Side-chain substitutions in a minibinder against acetate–CoA ligase

The target was acetate–CoA ligase (ADP-forming) from Thermoplasmata, possibly a single domain of the enzyme.

Target sequence: MEKVEIGKGKIRKVLSIAKKEGRSQLLGTEAKEIMLAAGLDVPPFEVVDDIEDAVRAAEKIGYPVVMKVVSEDIIHKTDIGGVFLDLDDENEVMEAFEAMKRNIRLYAPKADVRGVEITKMLPPGIEVIIGVTTDSSFGKVVMFGLGGIYVEVLKDVAFRVLPVTKNEIRRMMREVNSYPLLLGVRGEKRKDIEAVVDAIYRIGVLANEFPEIVELDVNPLVVYEKGAKVLDGRITIKVKK

Starting minibinder: MSFEDRYLDDDMQEKAWLELKLVGLVKLYKEVLEKIRKEGSSEENEKKAKMLEKAIKKAEKEIEELEQ

Structure prediction before any mutation:
Amino acid sequence: MEKVEIGKGKIRKVLSIAKKEGRSQLLGTEAKEIMLAAGLDVPPFEVVDDIEDAVRAAEKIGYPVVMKVVSEDIIHKTDIGGVFLDLDDENEVMEAFEAMKRNIRLYAPKADVRGVEITKMLPPGIEVIIGVTTDSSFGKVVMFGLGGIYVEVLKDVAFRVLPVTKNEIRRMMREVNSYPLLLGVRGEKRKDIEAVVDAIYRIGVLANEFPEIVELDVNPLVVYEKGAKVLDGRITIKVKK
Amino acid sequence: MSFEDRYLDDDMQEKAWLELKLVGLVKLYKEVLEKIRKEGSSEENEKKAKMLEKAIKKAEKEIEELEQ
């Protein structure tokens, strides 16, 4: 058995908070906590409440950082000025934090703001999408594709019904027509395919261990020569009643 | 569309997942239909086909709502 261990205690704790609050959609930070506990490579992030902690978190994490509002009530964070990118030093972090507080007060004054997320800004890489959905007849189905036009225009997607082995994941990945982009084209070097295999496998284990997770996506998982990192993730759970 | 847009455009990210899900569900649906064609209809396979049709229609509606 090629099973991996995941941080079940931590995952249960995060899920229990959302369940207690009757939330079927996890906060982005909650989804990342679960993915980190499942062993996915989630860049450093912290949720902070004040400007001094924002600066301290950014210094610890390392510039550049991204700043995002944390709120279930603010779905399109950019629309209200709740996302700031490419913050390169203490002054930029401080200015962004004050601007974010002002924007929340002006454009979302009644939103339940849980804090401010500071996260490492990722460099570009090859972007893939991994997701799991629950089908009433087949159970959990994992899906994979390269982002952008490969999914949207070319419909270049592969799937498997869970559970799957790593060999089945490798075969699934090779079924997409765009798979050669991961091997390196136009002088680019081979990307870390095995990191993607491991990420898909861990997502499969997570989805099977926690049946209340009815949908999950990592979009994108950014793939480099070494490693693959979660840029964003979403988790939807079934909440009783 | 730049890499930075991945941090900024929540609708684009949700649409990308929904498109991937839709394509995967359609492929799964086609496999069920092929099984029915080769092996004949069964109560189990007809139920699978109907449930996938519902899931596909739901995903299509979700994508449509994001485009408005």

All structures and binding effects described here were computed, and none were measured.

The R6A/L28G variant was built from the starting design and was predicted to be the weaker binder. In the binder's first helix, Arg6 had formed a salt bridge with the target's Glu127 and rested against Pro220 and Leu231. Alanine kept the nonpolar contacts but did not reach the glutamate. In the second helix, Leu28 had lain against the target's Phe138 and Phe159, whereas glycine only grazed Phe138. Both substitutions removed contact surface, and glycine also tends to destabilize a helix, so either could have caused the loss. Neither was kept.

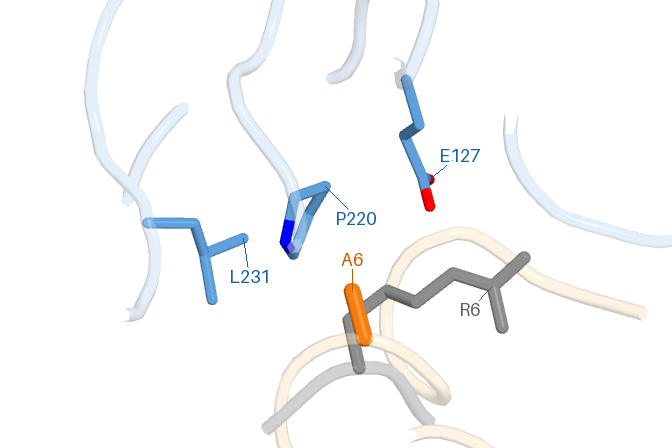
R6A beside the target's Glu127, Pro220 and Leu231, with the old side chain in gray, the new one in orange and target residues in blue. In every panel, a dashed line is a polar contact in that particular model; the description keeps to bonds found in a majority of the models.

For E19D, the prediction was essentially no change in binding. Glu19, in the binder's second helix, had only brushed the target's Val151, Glu152 and Lys155. The shorter aspartate settled against Glu152, bringing like charges together, and elsewhere the salt bridge between binder Glu14 and target Arg234 disappeared. Neither change appeared to cost much, and the starting design was retained.

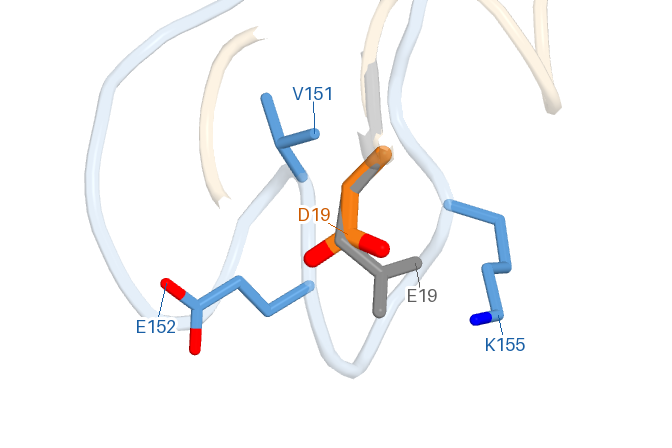
E19D with the target's Val151, Glu152 and Lys155.

With A16G, predicted binding fell sharply. Ala16 of the second helix had made only glancing contact with the target's Ile129, Val151, Glu152 and Asn219, and the variant could not be placed reliably on the target. Such light contacts hardly explain so large an effect. Alanine favors a helical backbone while glycine loosens it, so the substitution may have unsettled the helix that supplied much of the interface. Alanine stayed.

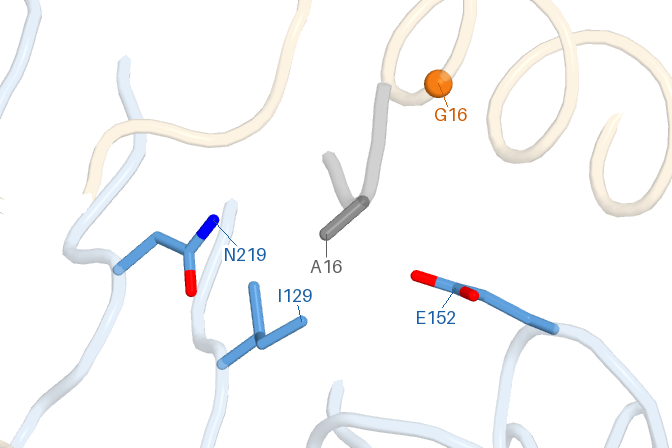
A16G, with the variant laid onto the earlier design's pose, near the target's Ile129, Glu152 and Asn219.

The E14D variant, also made from the starting design, was computed to bind far more weakly. Glu14 of the second helix had lain against the target's Arg234 and formed a salt bridge with it. With aspartate, no dependable binding arrangement emerged. The shorter side chain might have failed to reach the arginine, but E19D had lost the same bridge without evident harm. Aspartate's poorer fit to a helix was another possible cause. The substitution was discarded.

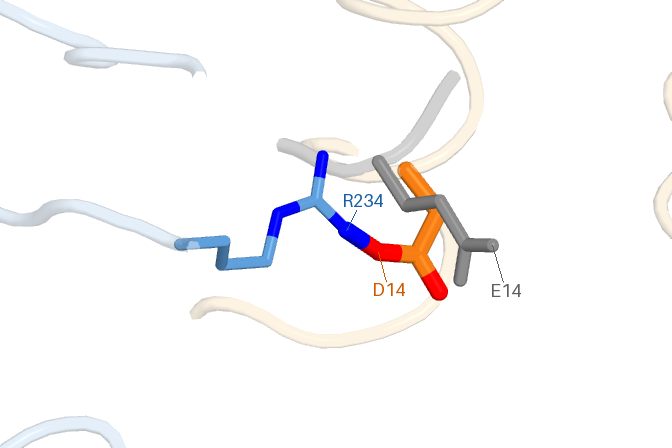
E14D and the target's Arg234.

The predicted result of L8D/E31L was a large loss of binding. Leu8, in the binder's first helix, had nestled against the target's Val83 and Leu85 while its backbone hydrogen-bonded to Thr78. Glu31, in the second helix, had rested on the target's Phe159. The variant's position on the target was too uncertain to assign new contacts. A carboxylate pressed against nonpolar side chains gives up water without gaining a partner, which made L8D the likelier cause, although the two were not tested separately. Both were dropped.

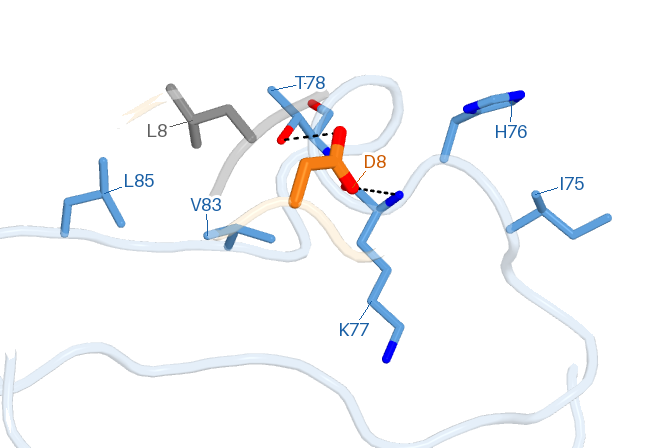
L8D with the target's Ile75, His76, Lys77, Thr78, Val83 and Leu85.

After L52M, predicted binding stayed about where it was. Leu52, in the binder's third helix, had leaned on the target's Phe138, and methionine did the same. The two are nonpolar and similar in size, which probably allowed either to cover the ring. Leucine was retained.

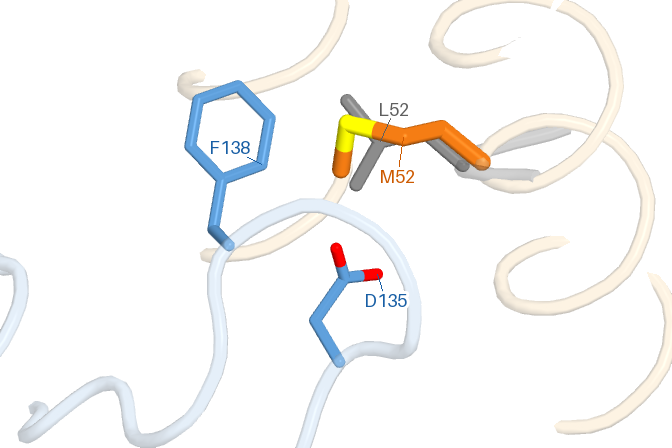
L52M beside the target's Asp135 and Phe138.

The D10V variant was predicted to be a much weaker binder than the starting design. Asp10, early in the second helix, had made only marginal contact with the target's Ile75 and Lys77, and the valine variant had no well-defined placement. The contacts did not account for the loss. Aspartate often stabilizes the beginning of a helix and may have benefited from the nearby lysine's charge, and the branched, uncharged valine would offer neither advantage. It was not adopted.

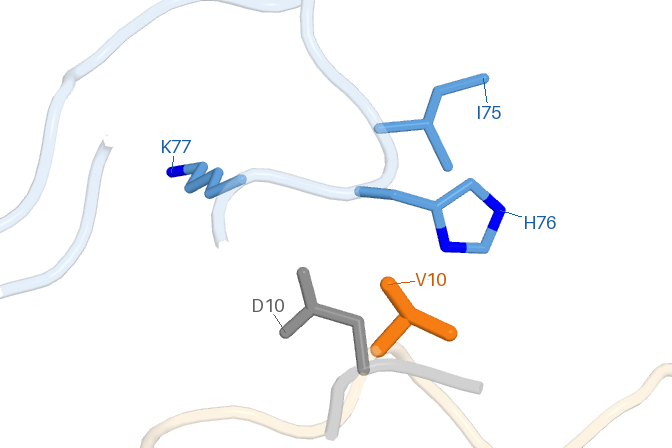
D10V near the target's Ile75, His76 and Lys77.

For M51G, the calculation indicated a gain in binding. Met51 of the third helix had skimmed the target's loop residues Ser136 and Ser137, and glycine stayed just within reach of Ser136. No new contact explained the gain, and the salt bridge from binder Glu14 to target Arg234 was lost again. Removing a long side chain may have let the helix sit more comfortably beside the loop. This variant became the best design so far.

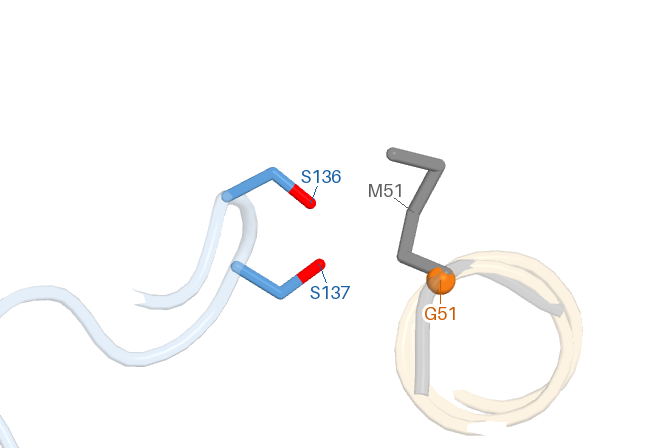
M51G beside the target's Ser136 and Ser137.

When R6I/Q13P was added to that design, predicted binding dropped steeply. Binder Arg6 had still been paired with the target's Glu127, and Gln13 of the second helix had been hydrogen-bonded to the target's Asn219 through both backbone and side chain. No trustworthy model of the new complex was obtained. Isoleucine cannot form a salt bridge, while proline lacks both a polar side chain and a backbone amide hydrogen and can distort a helix. Their effects could not be separated, and neither was carried forward.

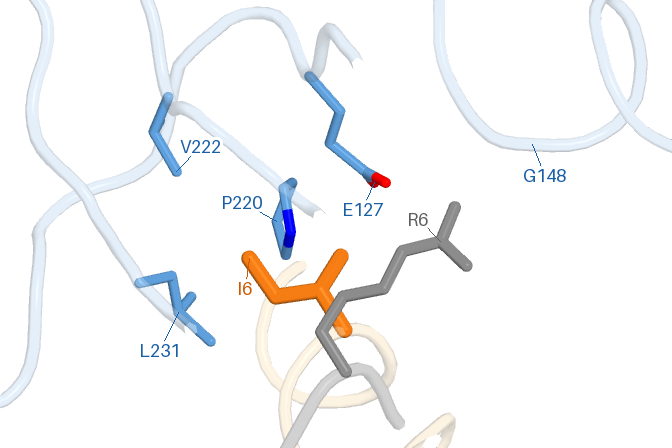
R6I with the target's Glu127, Gly148, Pro220, Val222 and Leu231.

The R6Y variant was built from the M51G design and was the stronger binder in the prediction. Tyrosine gave up the salt bridge but stayed in contact with the target's Glu127, Pro220 and Leu231, and binder Gln13 gained a hydrogen bond to target Asp232. A positive charge was therefore dispensable here. A broad ring with a polar tip plausibly suited this partly nonpolar, partly acidic surface, spanning it in a way that alanine had not. The design carrying M51G and R6Y became the best so far.

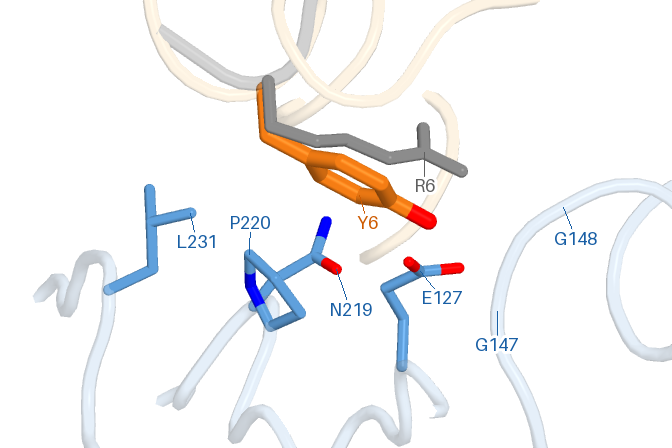
R6Y with the target's Glu127, Gly147, Gly148, Asn219, Pro220 and Leu231.

The computed effect of K47R on binding was negligible. Both lysine and arginine at this third-helix position made only fleeting contact with the target's Ser137. Exchanging one long, positive side chain for another at the edge of the interface presumably gave the target little to distinguish. Lysine was kept.

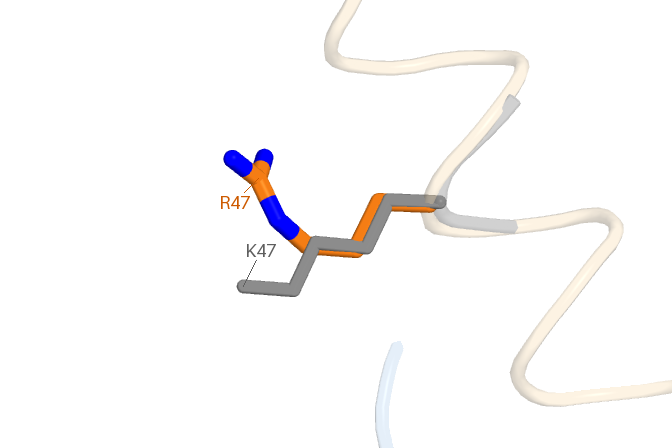
K47R, with no target residue close enough to be drawn.

With D11S/L20V, predicted binding held roughly level. Both positions lay in the binder's second helix. Asp11 had hydrogen-bonded to the target's His76, which serine scarcely reached. Leu20 had occupied a nonpolar patch formed by the target's Ile129, Met143, Phe144, Val151 and Val157, and valine kept all of these except Phe144. A salt bridge between binder Glu19 and target Lys155 also lapsed. The patch apparently accepted a smaller nonpolar residue, and the bond to His76 seemed expendable, at least in this combination. The pair was not carried forward.

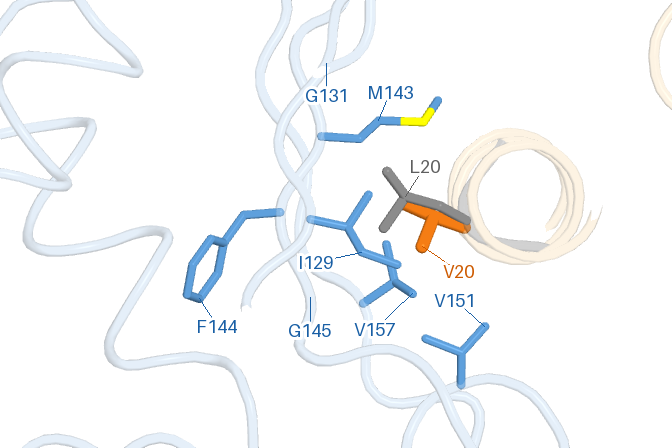
L20V among the target's Ile129, Gly131, Met143, Phe144, Gly145, Val151 and Val157.

The W17H variant was predicted to bind far more weakly than the best design so far. Trp17 of the second helix had spread across the target's strands, touching Gly131, Val132, Thr133, Met143, Glu215 and Asp217 and hydrogen-bonding to Glu215. Histidine hydrogen-bonded to both acidic residues but lost the rest of that surface. Nearby, binder Leu20 parted from target Phe144, and binder Lys21 from target Met143. New hydrogen bonds here and at binder Tyr6 and Gln13 did not compensate, which suggested that tryptophan's value lay chiefly in the area its large ring buried. Tryptophan stayed.

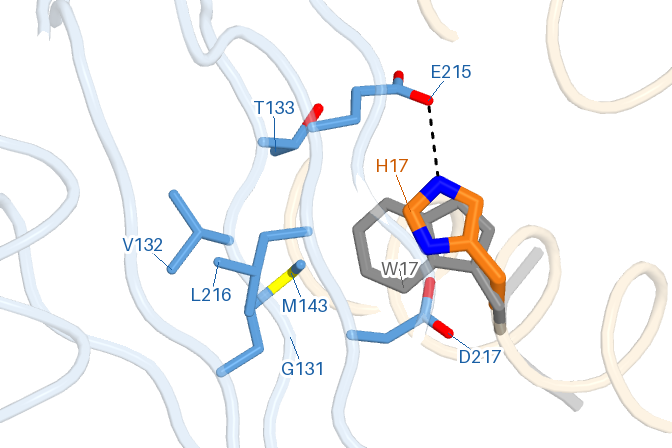
W17H with the target's Gly131, Val132, Thr133, Met143, Glu215, Leu216 and Asp217.

For L52F, the predicted outcome was a loss of binding. Phenylalanine touched the target's Phe138 as leucine had, but the surrounding contacts rearranged. Binder Leu28 and Val32 lost that ring, Leu28 picked up target Val141, and binder Leu25 met Phe138 instead. Since methionine had been tolerated, the likely difficulty was a rigid, bulky side chain crowding its neighbors. The substitution was set aside.

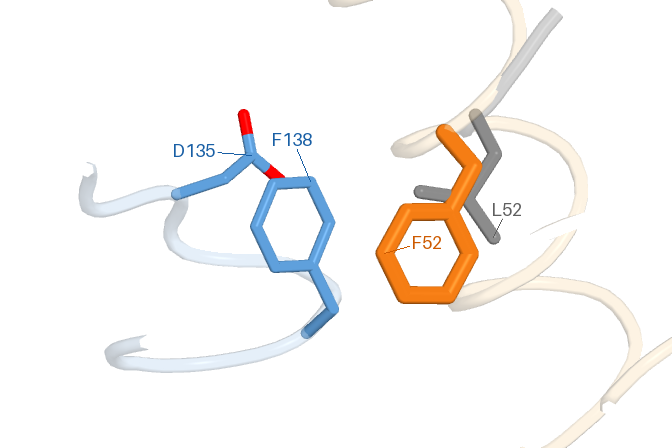
L52F beside the target's Asp135 and Phe138.

With V23A/L28F, predicted binding rose. In the second helix, alanine at position 23 preserved valine's contacts with the target's Lys155 and Val157. Phenylalanine at position 28 kept leucine's contacts with the target's Phe138 and Phe159 and extended to Val141 and Val161. Binder Lys15 also gained a salt bridge to target Glu152, and binder Leu25 reached Phe138 as Val32 left it. Fuller filling of the nonpolar patch was a plausible reason for the gain, but alanine's preference for helices could also have helped, and neither substitution was tested alone. Both joined M51G and R6Y in the best design so far.

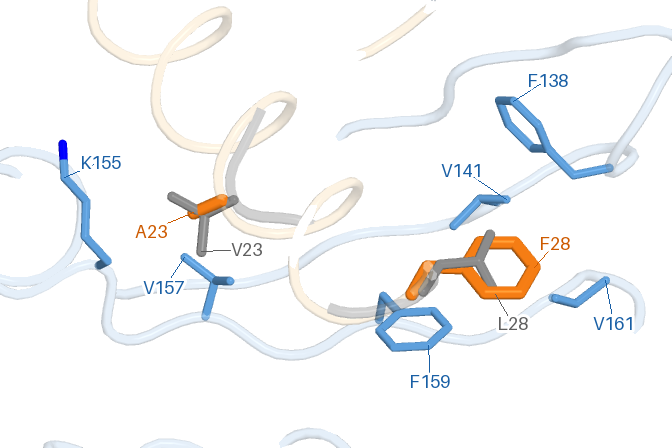
L28F and V23A with the target's Phe138, Val141, Lys155, Val157, Phe159 and Val161.

The K15R/L52Q variant was built from that design and was modelled as a far weaker binder. Arginine at position 15 made no stable contact with the target, so the bridge to Glu152 was lost, and the polar glutamine at position 52 hardly met the Phe138 ring that leucine had covered. The whole binder shifted. Its Leu8 lost the target's Thr78, Val83 and Leu85, while its Glu4 came near the like-charged target Asp86. Either substitution might have prompted the movement, and neither was kept.

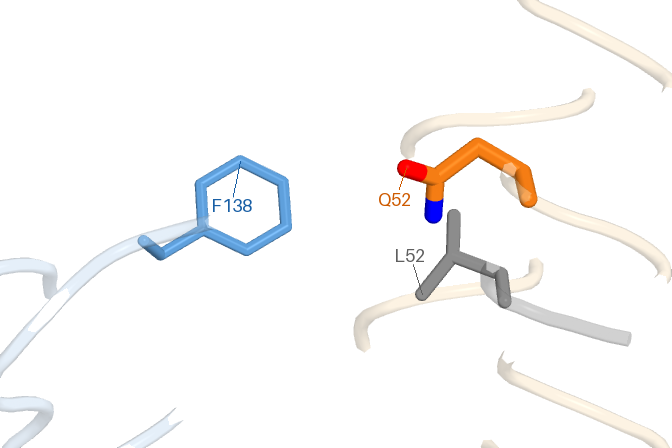
L52Q and the target's Phe138, with the old binder laid onto the new pose.

The best design overall carried R6Y, V23A, L28F and M51G. It was predicted to bind far better than the starting design, and its interface was modelled with confidence.

Final sequence: MSFEDYYLDDDMQEKAWLELKLAGLVKFYKEVLEKIRKEGSSEENEKKAKGLEKAIKKAEKEIEELEQ

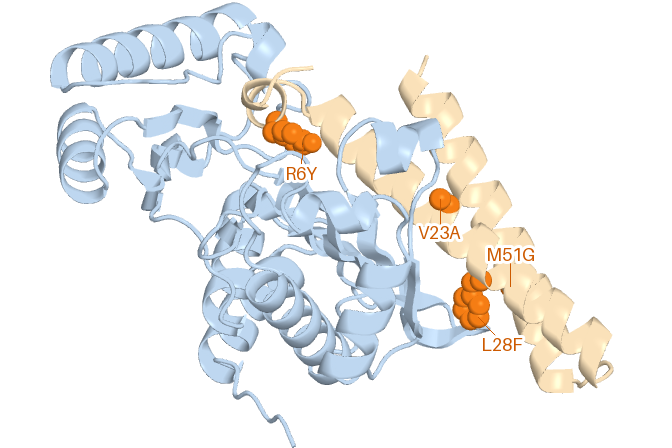
The whole final complex, with the target in pale blue, the binder in pale orange and the side chains that differ from the start as orange spheres.

Taken together, the predictions favored broad coverage of the target's nonpolar surfaces, mainly by the binder's second helix. They favored tryptophan at binder position 17, over the target's Gly131 to Thr133 and Met143, and leucine or valine at 20. Phenylalanine at 28, accompanied by alanine at 23, suited the patch around the target's Phe138 and Phe159. In the first helix, tyrosine was preferred to arginine at position 6, and Leu8 appeared worth keeping against the target's Val83 and Leu85. Binder Phe3 and Tyr7 also made extensive contacts, and binder Lys21 paired with target Glu215, but none of these was varied. In the third helix, the predictions favored leucine or methionine at 52 and glycine over methionine at 51, while conservative exchanges at 47 and at second-helix position 19 mattered little.

The predictions disfavored trading the large ring at 17 for extra hydrogen bonds, placing an aromatic ring at 52, and replacing Asp10, Glu14 or Ala16 with valine, aspartate or glycine respectively, despite their modest contacts. On the less certain evidence of paired substitutions, they also argued against a charge at 8, proline at 13, arginine at 15, glycine at 28 and a polar side chain at 52.